Replacements in a nanobody directed against dephospho-CoA kinase

A helical glutamate, its charge set among hydrophobic neighbours, distinguished the site studied on dephospho-CoA kinase from an unclassified member of candidate division Zixibacteria. The binder was a 120-residue nanobody, numbered sequentially rather than by an antibody scheme. All structures and outcomes described here were computed predictions, unverified by measurement.

Target sequence: MAGGQMTVIGLTGGPGTGKSLAARYLADKGAIILSGDQAGKRAVEEYPAVLRSLEKTFGNAILNTDGTLNRRMMGRIAFSDPEAHQKLNEIVHPRLLKILKSDLKKAKSKLIVIDAALIFEWGVADWCDYILVVIARRDIRLKRLKSQGLSRREAEDRIGSQIPDREKAALADYVIENNGTKASLKKNIDRFVKLLP

Starting nanobody sequence: QVQLVESGGGLVQAGGSLRLSCAASGSISAFNTMGWYRQAPGKQREVVATSYPGGLTYYADSVKGRFTISRDNDKNTVDLQMNNLKPEDTADYYCRANMNFFGGDSAAYWGQGTQVTVSS

Predicted starting complex, target first:
Amino acid sequence: MAGGQMTVIGLTGGPGTGKSLAARYLADKGAIILSGDQAGKRAVEEYPAVLRSLEKTFGNAILNTDGTLNRRMMGRIAFSDPEAHQKLNEIVHPRLLKILKSDLKKAKSKLIVIDAALIFEWGVADWCDYILVVIARRDIRLKRLKSQGLSRREAEDRIGSQIPDREKAALADYVIENNGTKASLKKNIDRFVKLLP
Amino acid sequence: QVQLVESGGGLVQAGGSLRLSCAASGSISAFNTMGWYRQAPGKQREVVATSYPGGLTYYADSVKGRFTISRDNDKNTVDLQMNNLKPEDTADYYCRANMNFFGGDSAAYWGQGTQVTVSS
């Protein structure tokens, strides 16, 4: 018998669905969490060639005085210009994926979670044994995003720019609807984990 | 600047076929999700098919087995082969591209659409 079998879960969900809390509950159940957001930050912070490529492409206005990336400025540039957005992705995306794949290979756990809003969009769904998507009603998502500091228009644009929840749910193996309390989400996560081999 | 231009729409009899094409300009590449949506008169726009980076595809239940999405990264196009067309497939068809930022942000871009009419 092959020794300790590893199960890889892709955890995804759009803005305002509560995916981060779901990741926390999975970690409480013993999962090692591999964060896409953290992999993106590490791609810039740990790989000087990536930051140098960003500076070469966008100029030194994207740097803080200490030479690190000014994430707010980079975000502003990428948000306002689709060509800048694409160039940023082309520079960072390959390193981000290498970091995630390396972390996945190094992980020693029966349960690994790749925590990323863009599992399908990054083309990494096939790395996962199962995909779990967290969804929520639009009105609840808007309320949560506004509490995070977005205007109504910004929140609506965030939701509308992403792949629809119906499409994500159809592609996923498991769906958790997070419209209620934190306790309800935790119970659904507990049930999900019990269904895993 | 991102532009998406659809072509291939028209009038076709039920049971017939059409091939829609979407040509993307500018910064769209193999790392972008692309897809086809449609909107019938008086109805909400709905997804028809999506082509994800890495080769994963999605089809709405109403078109599975009849429609095929395909992508040509050299020509920067995404096509929709529509077979065994039905009157309920009558709609304006729109190309969509997503540009995704690695903090989870995304932007959607739309073509102007191409009309498909399926007569009985």
């Amino acid at each position: 018998m092959a020794g300790g079998q590893m199960t890889v879960i892709g955890l995804t969900g759009g803005p305002g669905t509560g995916k981060s809390l779901a990741a926390r509950y999975l970690a409480d159940k013993g999962a090692i969490i591999l964060s896409g957001d953290q992999a993106g930050k590490r791609a810039v912070e740990e790989y000087p060639a990536v930051l140098r490529s960003l500076e070469k492409t966008f100029g030194n206005a994207i740097l803080n005085t200490d030479g690190t990336l000014n994430r707010r400025m980079m975000g502003r540039i990428a948000f306002s210009d689709p060509e800048a957005h694409q160039k940023l992705n082309e520079i960072v995306h390959p390193r981000l994926l290498k970091i995630l794949k390396s972390d996945l290979k190094k992980a020693k756990s029966k349960l690994i979670v790749i925590d990323a809003a863009l599992i399908f969009e990054w083309g990494v769904a096939d790395w996962c044994d199962y995909i779990l998507v967290v969804i929520a009603r639009r009105d609840i998502r808007l309320k949560r995003l506004k509490s995070q500091g977005l205007s109504r228009r910004e929140a609506e644009d965030r939701i509308g720019s992403q792949i629809p929840d119906r499409e994500k749910a159809a592609l996923a193996d498991y769906v958790i609807e997070n419209n209620g309390t934190k306790a309800s989400l935790k119970k659904n996560i507990d049930r999900f984990v019990k269904l895993l081999p | 600047q991102v532009q998406l231009v659809e072509s291939g729409g028209g009038l076709v009899q039920a049971g017939g076929s059409l091939r829609l094409s979407c040509a993307a300009s500018g910064s769209i590449s193999a790392f972008n999700t692309m897809g086809w949506y449609r909107q019938a008169p008086g109805k909400q726009r709905e997804v028809v098919a999506t082509s994800y980076p890495g080769g994963l595809t999605y089809y709405a239940d109403s078109v599975k087995g009849r429609f095929t999405i395909s992508r040509d990264n050299d020509k920067n196009t995404v096509d929709l082969q529509m077979n065994n067309l039905k009157p309920e497939d009558t709609a304006d068809y729109y190309c969509r591209a997503n540009m995704n930022f690695f903090g989870g942000d995304s932007a959607a871009y739309w073509g102007q659409g191409t009309q498909v009419t399926v007569s009985s």

Each design was compared with the parent sequence, the best found up to that point. The first, p.Tyr52Pro, replaced a CDR2 tyrosine that lay against target Phe120, Ile163 and Leu171 and hydrogen-bonded to Glu167. With this variant adopted, the nanobody was predicted to bind far more loosely. No reliable pose emerged. Proline lacks both the aromatic ring and the hydroxyl, and may also have distorted the loop.

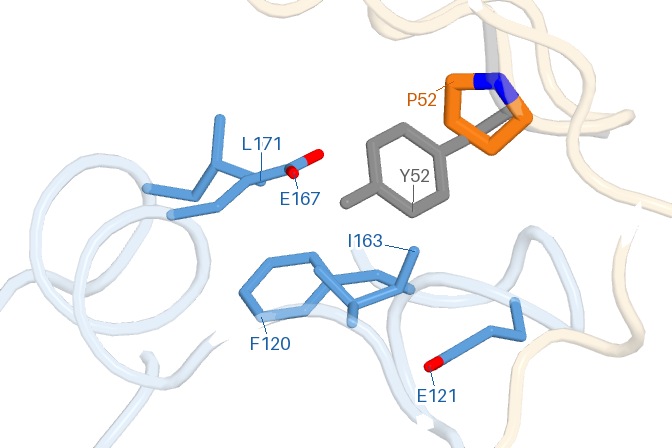
The p.Tyr52Pro variant overlaid on the parent pose, with the old side chain gray, the new one orange, and target Phe120, Glu167 and Leu171 blue. Here and below, any dashes link polar atoms that lie close in one sampled model; the description keeps to bonds found in a majority of the models.

The next design paired p.Tyr52Lys, at the same position, with p.Tyr109Ile, at a CDR3 tyrosine touching target Pro82. Upon these replacements, the complex was predicted to form far less readily. Its geometry was uncertain, and the effects of losing the two tyrosines could not be separated.

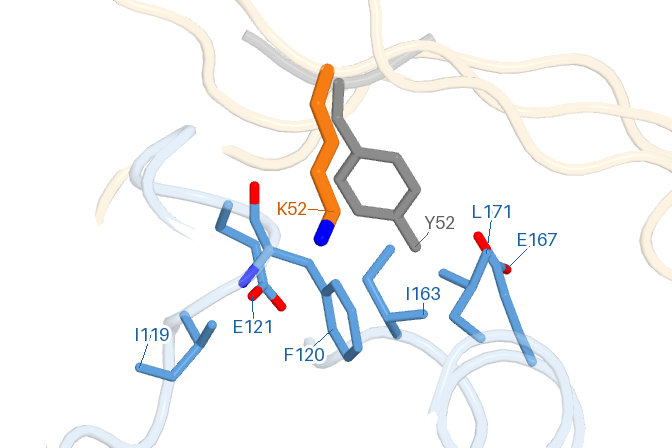
Replacement p.Tyr52Lys overlaid on the parent pose, near target Phe120, Glu167 and Leu171.

In CDR3, p.Phe102Trp was combined with p.Ala107Lys. The phenylalanine had contacted target Val92 and Leu96, while the alanine only grazed Ser161. This variant gave a gain in predicted affinity and became the parent sequence. Trp102 kept the old contacts and added target Asn89, His93 and Trp122, while Lys107 lay against target Phe79 and hydrogen-bonded to its backbone. The larger ring may have filled the site better, but either replacement could have supplied the gain.

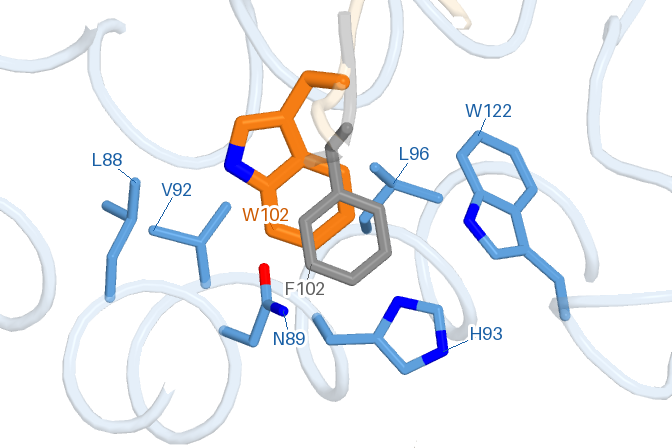
Replacement p.Phe102Trp among target Asn89, Val92, His93, Leu96 and Trp122.

Design p.Tyr52Glu altered the tyrosine now touching target Phe120, Glu121, Ile163, Glu167 and Leu171. Swapping in glutamate was expected to leave a far weaker binder. The nanobody could not be placed with confidence, perhaps because the new acid faced two target glutamates without replacing the ring's packing.

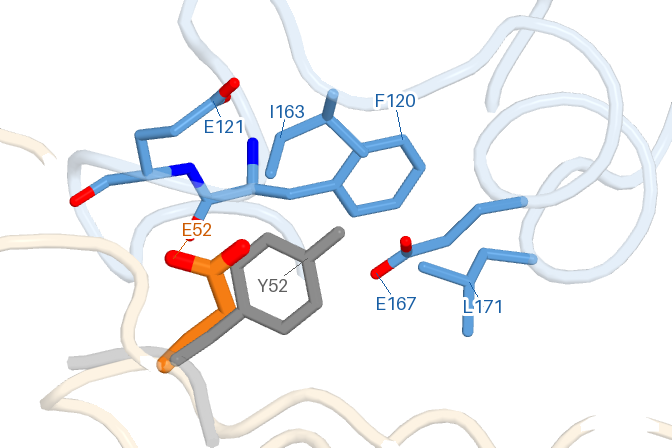
Replacement p.Tyr52Glu overlaid on the parent pose, near target Glu121 and Glu167.

Replacements p.Ser106Glu and p.Ala108Thr changed a serine hydrogen-bonded to the backbone of target Ser161 and an alanine that brushed the same residue. Relative to the parent sequence, the pair was likely detrimental to binding. Both new residues made hydrogen bonds to the target backbone, but Glu106 approached target Glu121, and binder Ser29 and Arg96 lost bonds to target Gln86 and Gly160, respectively. Repulsion may have contributed, although neither replacement was tested alone.

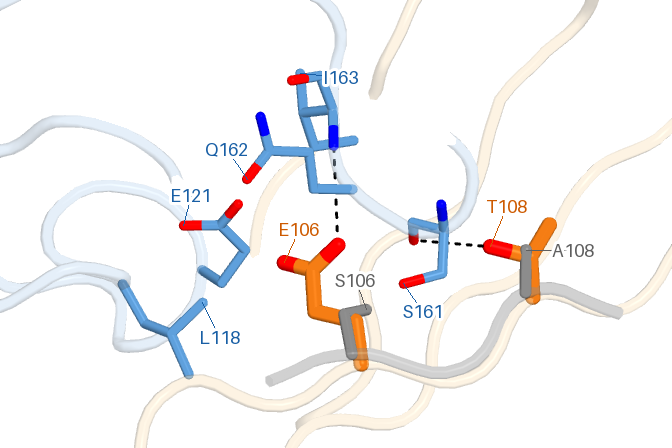
Replacements p.Ser106Glu and p.Ala108Thr beside target Glu121, Ser161 and Ile163.

Design p.Tyr52Arg put a positive charge in place of the tyrosine bonded to target Glu167. Applied to the parent sequence, it strongly disfavored binding in the model. No dependable pose was found, suggesting that a charge complementary to the nearby glutamates could not substitute for the tyrosine's fit.

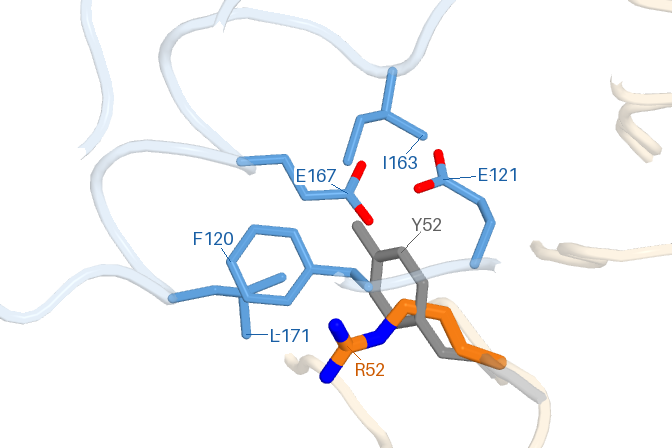
Replacement p.Tyr52Arg with target Phe120, Glu121 and Glu167.

Further along CDR2, p.Tyr58Asn replaced a ring resting on target Glu167, Ala170 and Leu171. Once this change was made, the nanobody was predicted to hold the target much more loosely. Asn58 reached only the leucine, probably being too short and polar to cover this helical face.

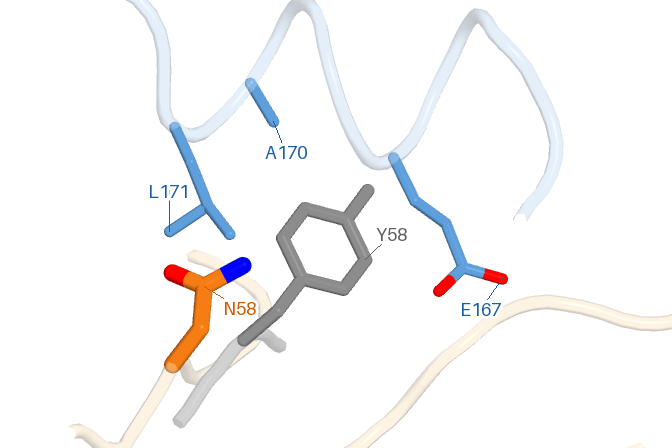
Replacement p.Tyr58Asn facing target Glu167, Ala170 and Leu171.

Design p.Trp102Asn removed the indole that touched target Asn89, Val92, His93, Leu96 and Trp122. Upon this replacement, the modelled complex formed far less readily. It had no trustworthy pose, consistent with the loss of a large hydrophobic anchor.

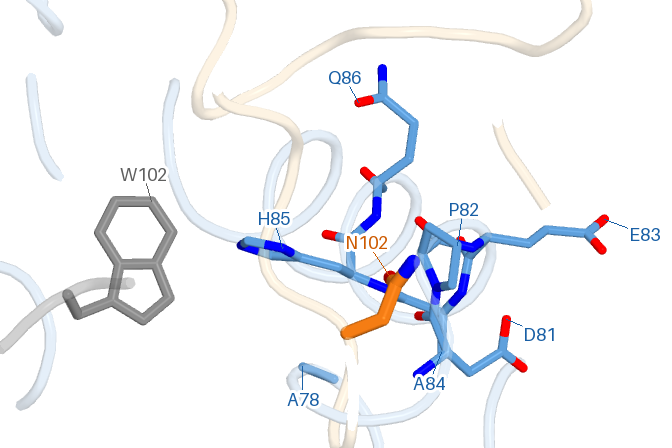
Replacement p.Trp102Asn overlaid on the parent pose, with target Ala78, Pro82 and His85.

Replacement p.Asp105Ser altered a CDR3 aspartate that formed a salt bridge with target Arg158. The variant showed a loss of predicted affinity. Ser105 merely skimmed target Leu118 and Gln162, so the missing charge pair was a plausible cause.

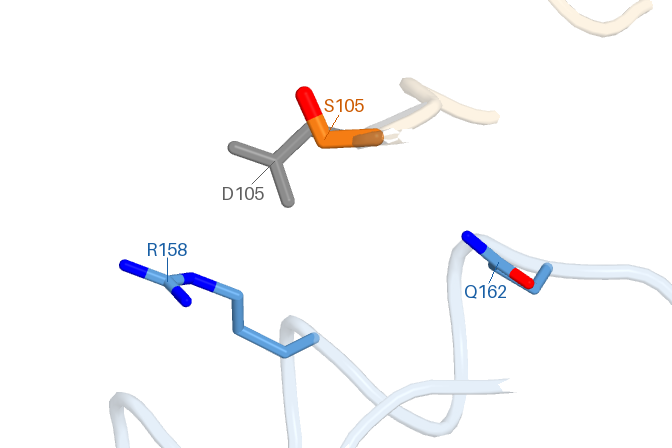
Replacement p.Asp105Ser near target Arg158 and Gln162.

Design p.Gly54Ser added a side chain at a CDR2 position with no consistent target contact. Swapping in serine was expected to yield a stronger binder, and it was carried forward. Ser54 lightly touched target Phe120 and Gly123, while binder Tyr52 and Pro53 lost some packing. These contacts did not explain the gain.

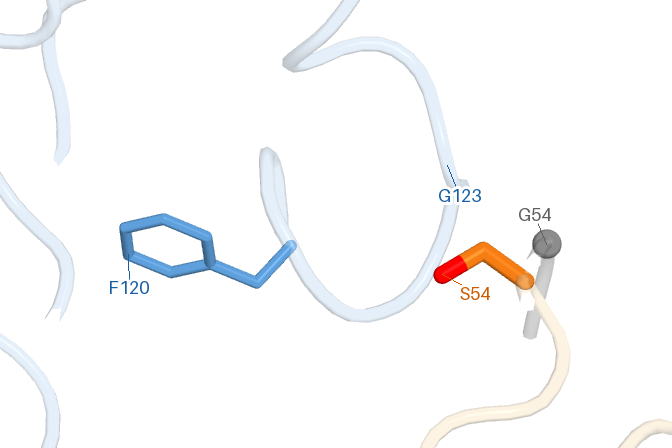
Replacement p.Gly54Ser beside target Phe120 and Gly123.

The adjacent replacement, p.Pro53Ser, changed a proline that now scarcely reached target Glu121. It was likely beneficial for binding and joined the parent sequence. Ser53 hydrogen-bonded to that glutamate's backbone, and binder Ala30 and Phe31 settled against target Pro82 in place of binder Ser27 and Met99. Serine may have helped by donating a bond that proline cannot, or by relaxing the loop.

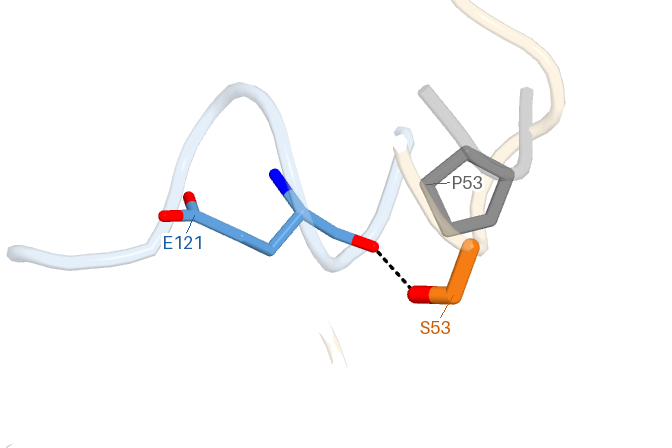
Replacement p.Pro53Ser next to target Glu121.

In CDR1, p.Thr33Glu replaced a threonine lying against target Glu121 and Ile163. Applied to the parent sequence, it was predicted to disfavor binding strongly. Glu33 kept both contacts but brought its charge close to the target glutamate, making repulsion a likely reason. Binder Trp102 also lost contact with target Val44 and Leu69.

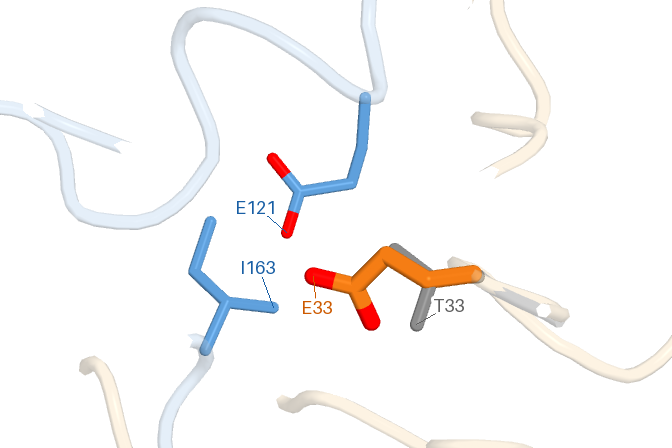
Replacement p.Thr33Glu with target Glu121 and Ile163.

Design p.Asn32Ser shortened a neighbouring residue that also touched target Glu121. With this variant, the nanobody was predicted to bind about as before, and the parent sequence was retained. Ser32 preserved the contact, suggesting that the amide contributed little.

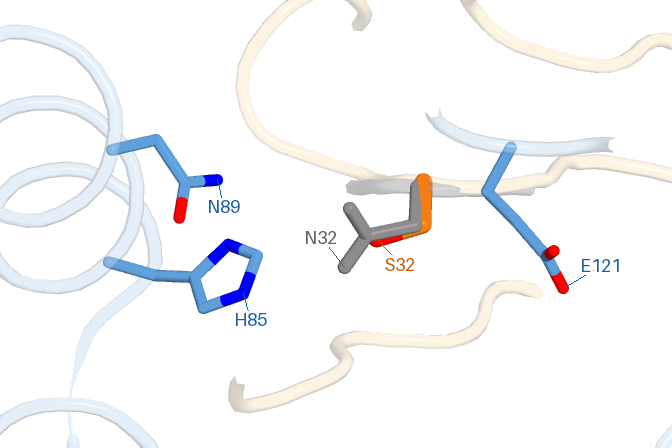
Replacement p.Asn32Ser near target His85, Asn89 and Glu121.

Replacement p.Tyr52Asp exchanged the tyrosine that still contacted target Phe120, Glu121 and Leu171 and bonded to Glu167. Upon this change, the complex was expected to form much less readily. No pose was well defined. Lost aromatic packing was again a probable cause, perhaps compounded by charge repulsion.

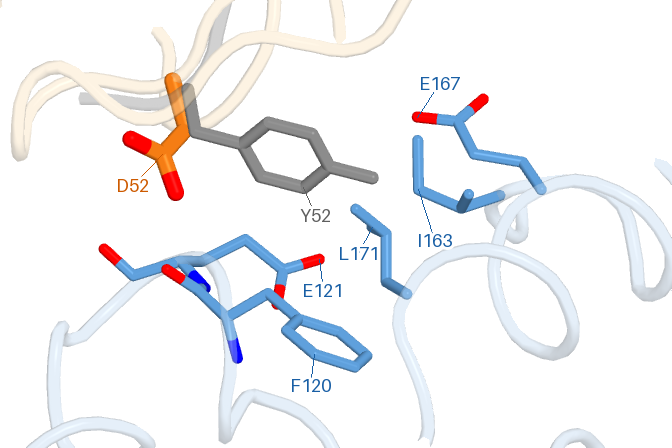
Replacement p.Tyr52Asp overlaid on the parent pose, near target Phe120, Glu121 and Glu167.

Design p.Tyr109Gln replaced a CDR3 tyrosine now hydrogen-bonded to the backbone of target Phe79. The variant gave a large loss of predicted affinity. It could not be positioned reliably. Glutamine can also donate hydrogen bonds, so the ring's reach or rigidity may have mattered.

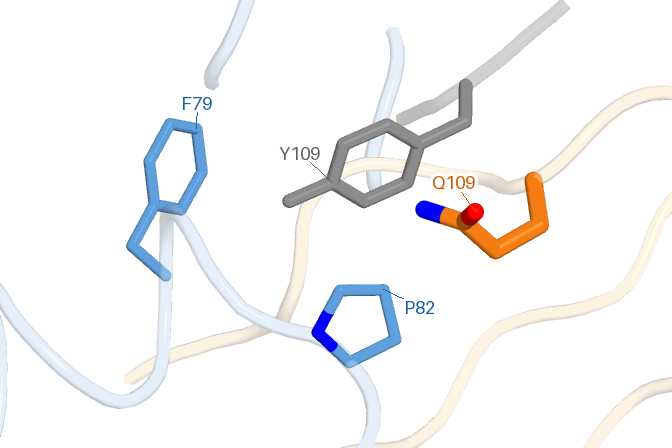
Replacement p.Tyr109Gln beside target Phe79 and Pro82.

The best design carried p.Pro53Ser, p.Gly54Ser, p.Phe102Trp and p.Ala107Lys. It was predicted to bind far better than the starting nanobody, through a confidently modelled interface.

Final sequence: QVQLVESGGGLVQAGGSLRLSCAASGSISAFNTMGWYRQAPGKQREVVATSYSSGLTYYADSVKGRFTISRDNDKNTVDLQMNNLKPEDTADYYCRANMNFWGGDSKAYWGQGTQVTVSS

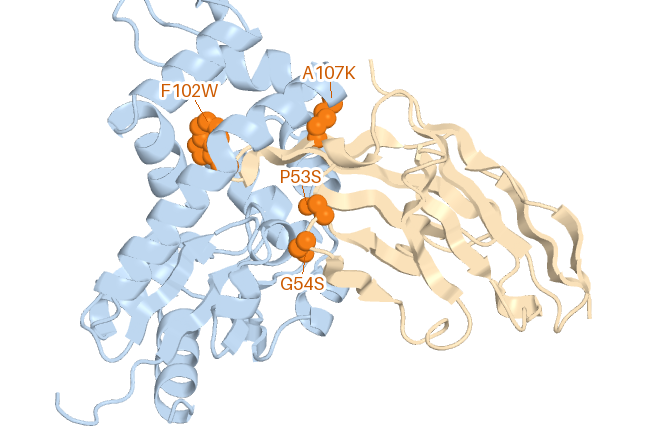
The final complex, with the target pale blue, the binder pale orange and the replaced side chains as orange spheres.

Overall, the predictions favored aromatic anchors supported by hydrogen bonds to the target backbone. In CDR2, this meant Tyr52 and Tyr58 covering the surface around target Phe120, Glu167 and Leu171, with small polar residues at 53 and 54, whose serines bonded in the final model to the backbones of target Glu121 and Phe120. In CDR3, it meant a bulky Trp102 against target Val92, Leu96 and Trp122, and Tyr109 beside target Phe79. Lys107 also met that phenylalanine, though its benefit was never isolated. Aspartate was preferred to serine at binder position 105, even though its salt bridge was absent from the final model. The predictions argued against trading the aromatic anchors for the polar, charged or proline residues tried, and against placing acids near target Glu121, at binder position 33 and possibly 106.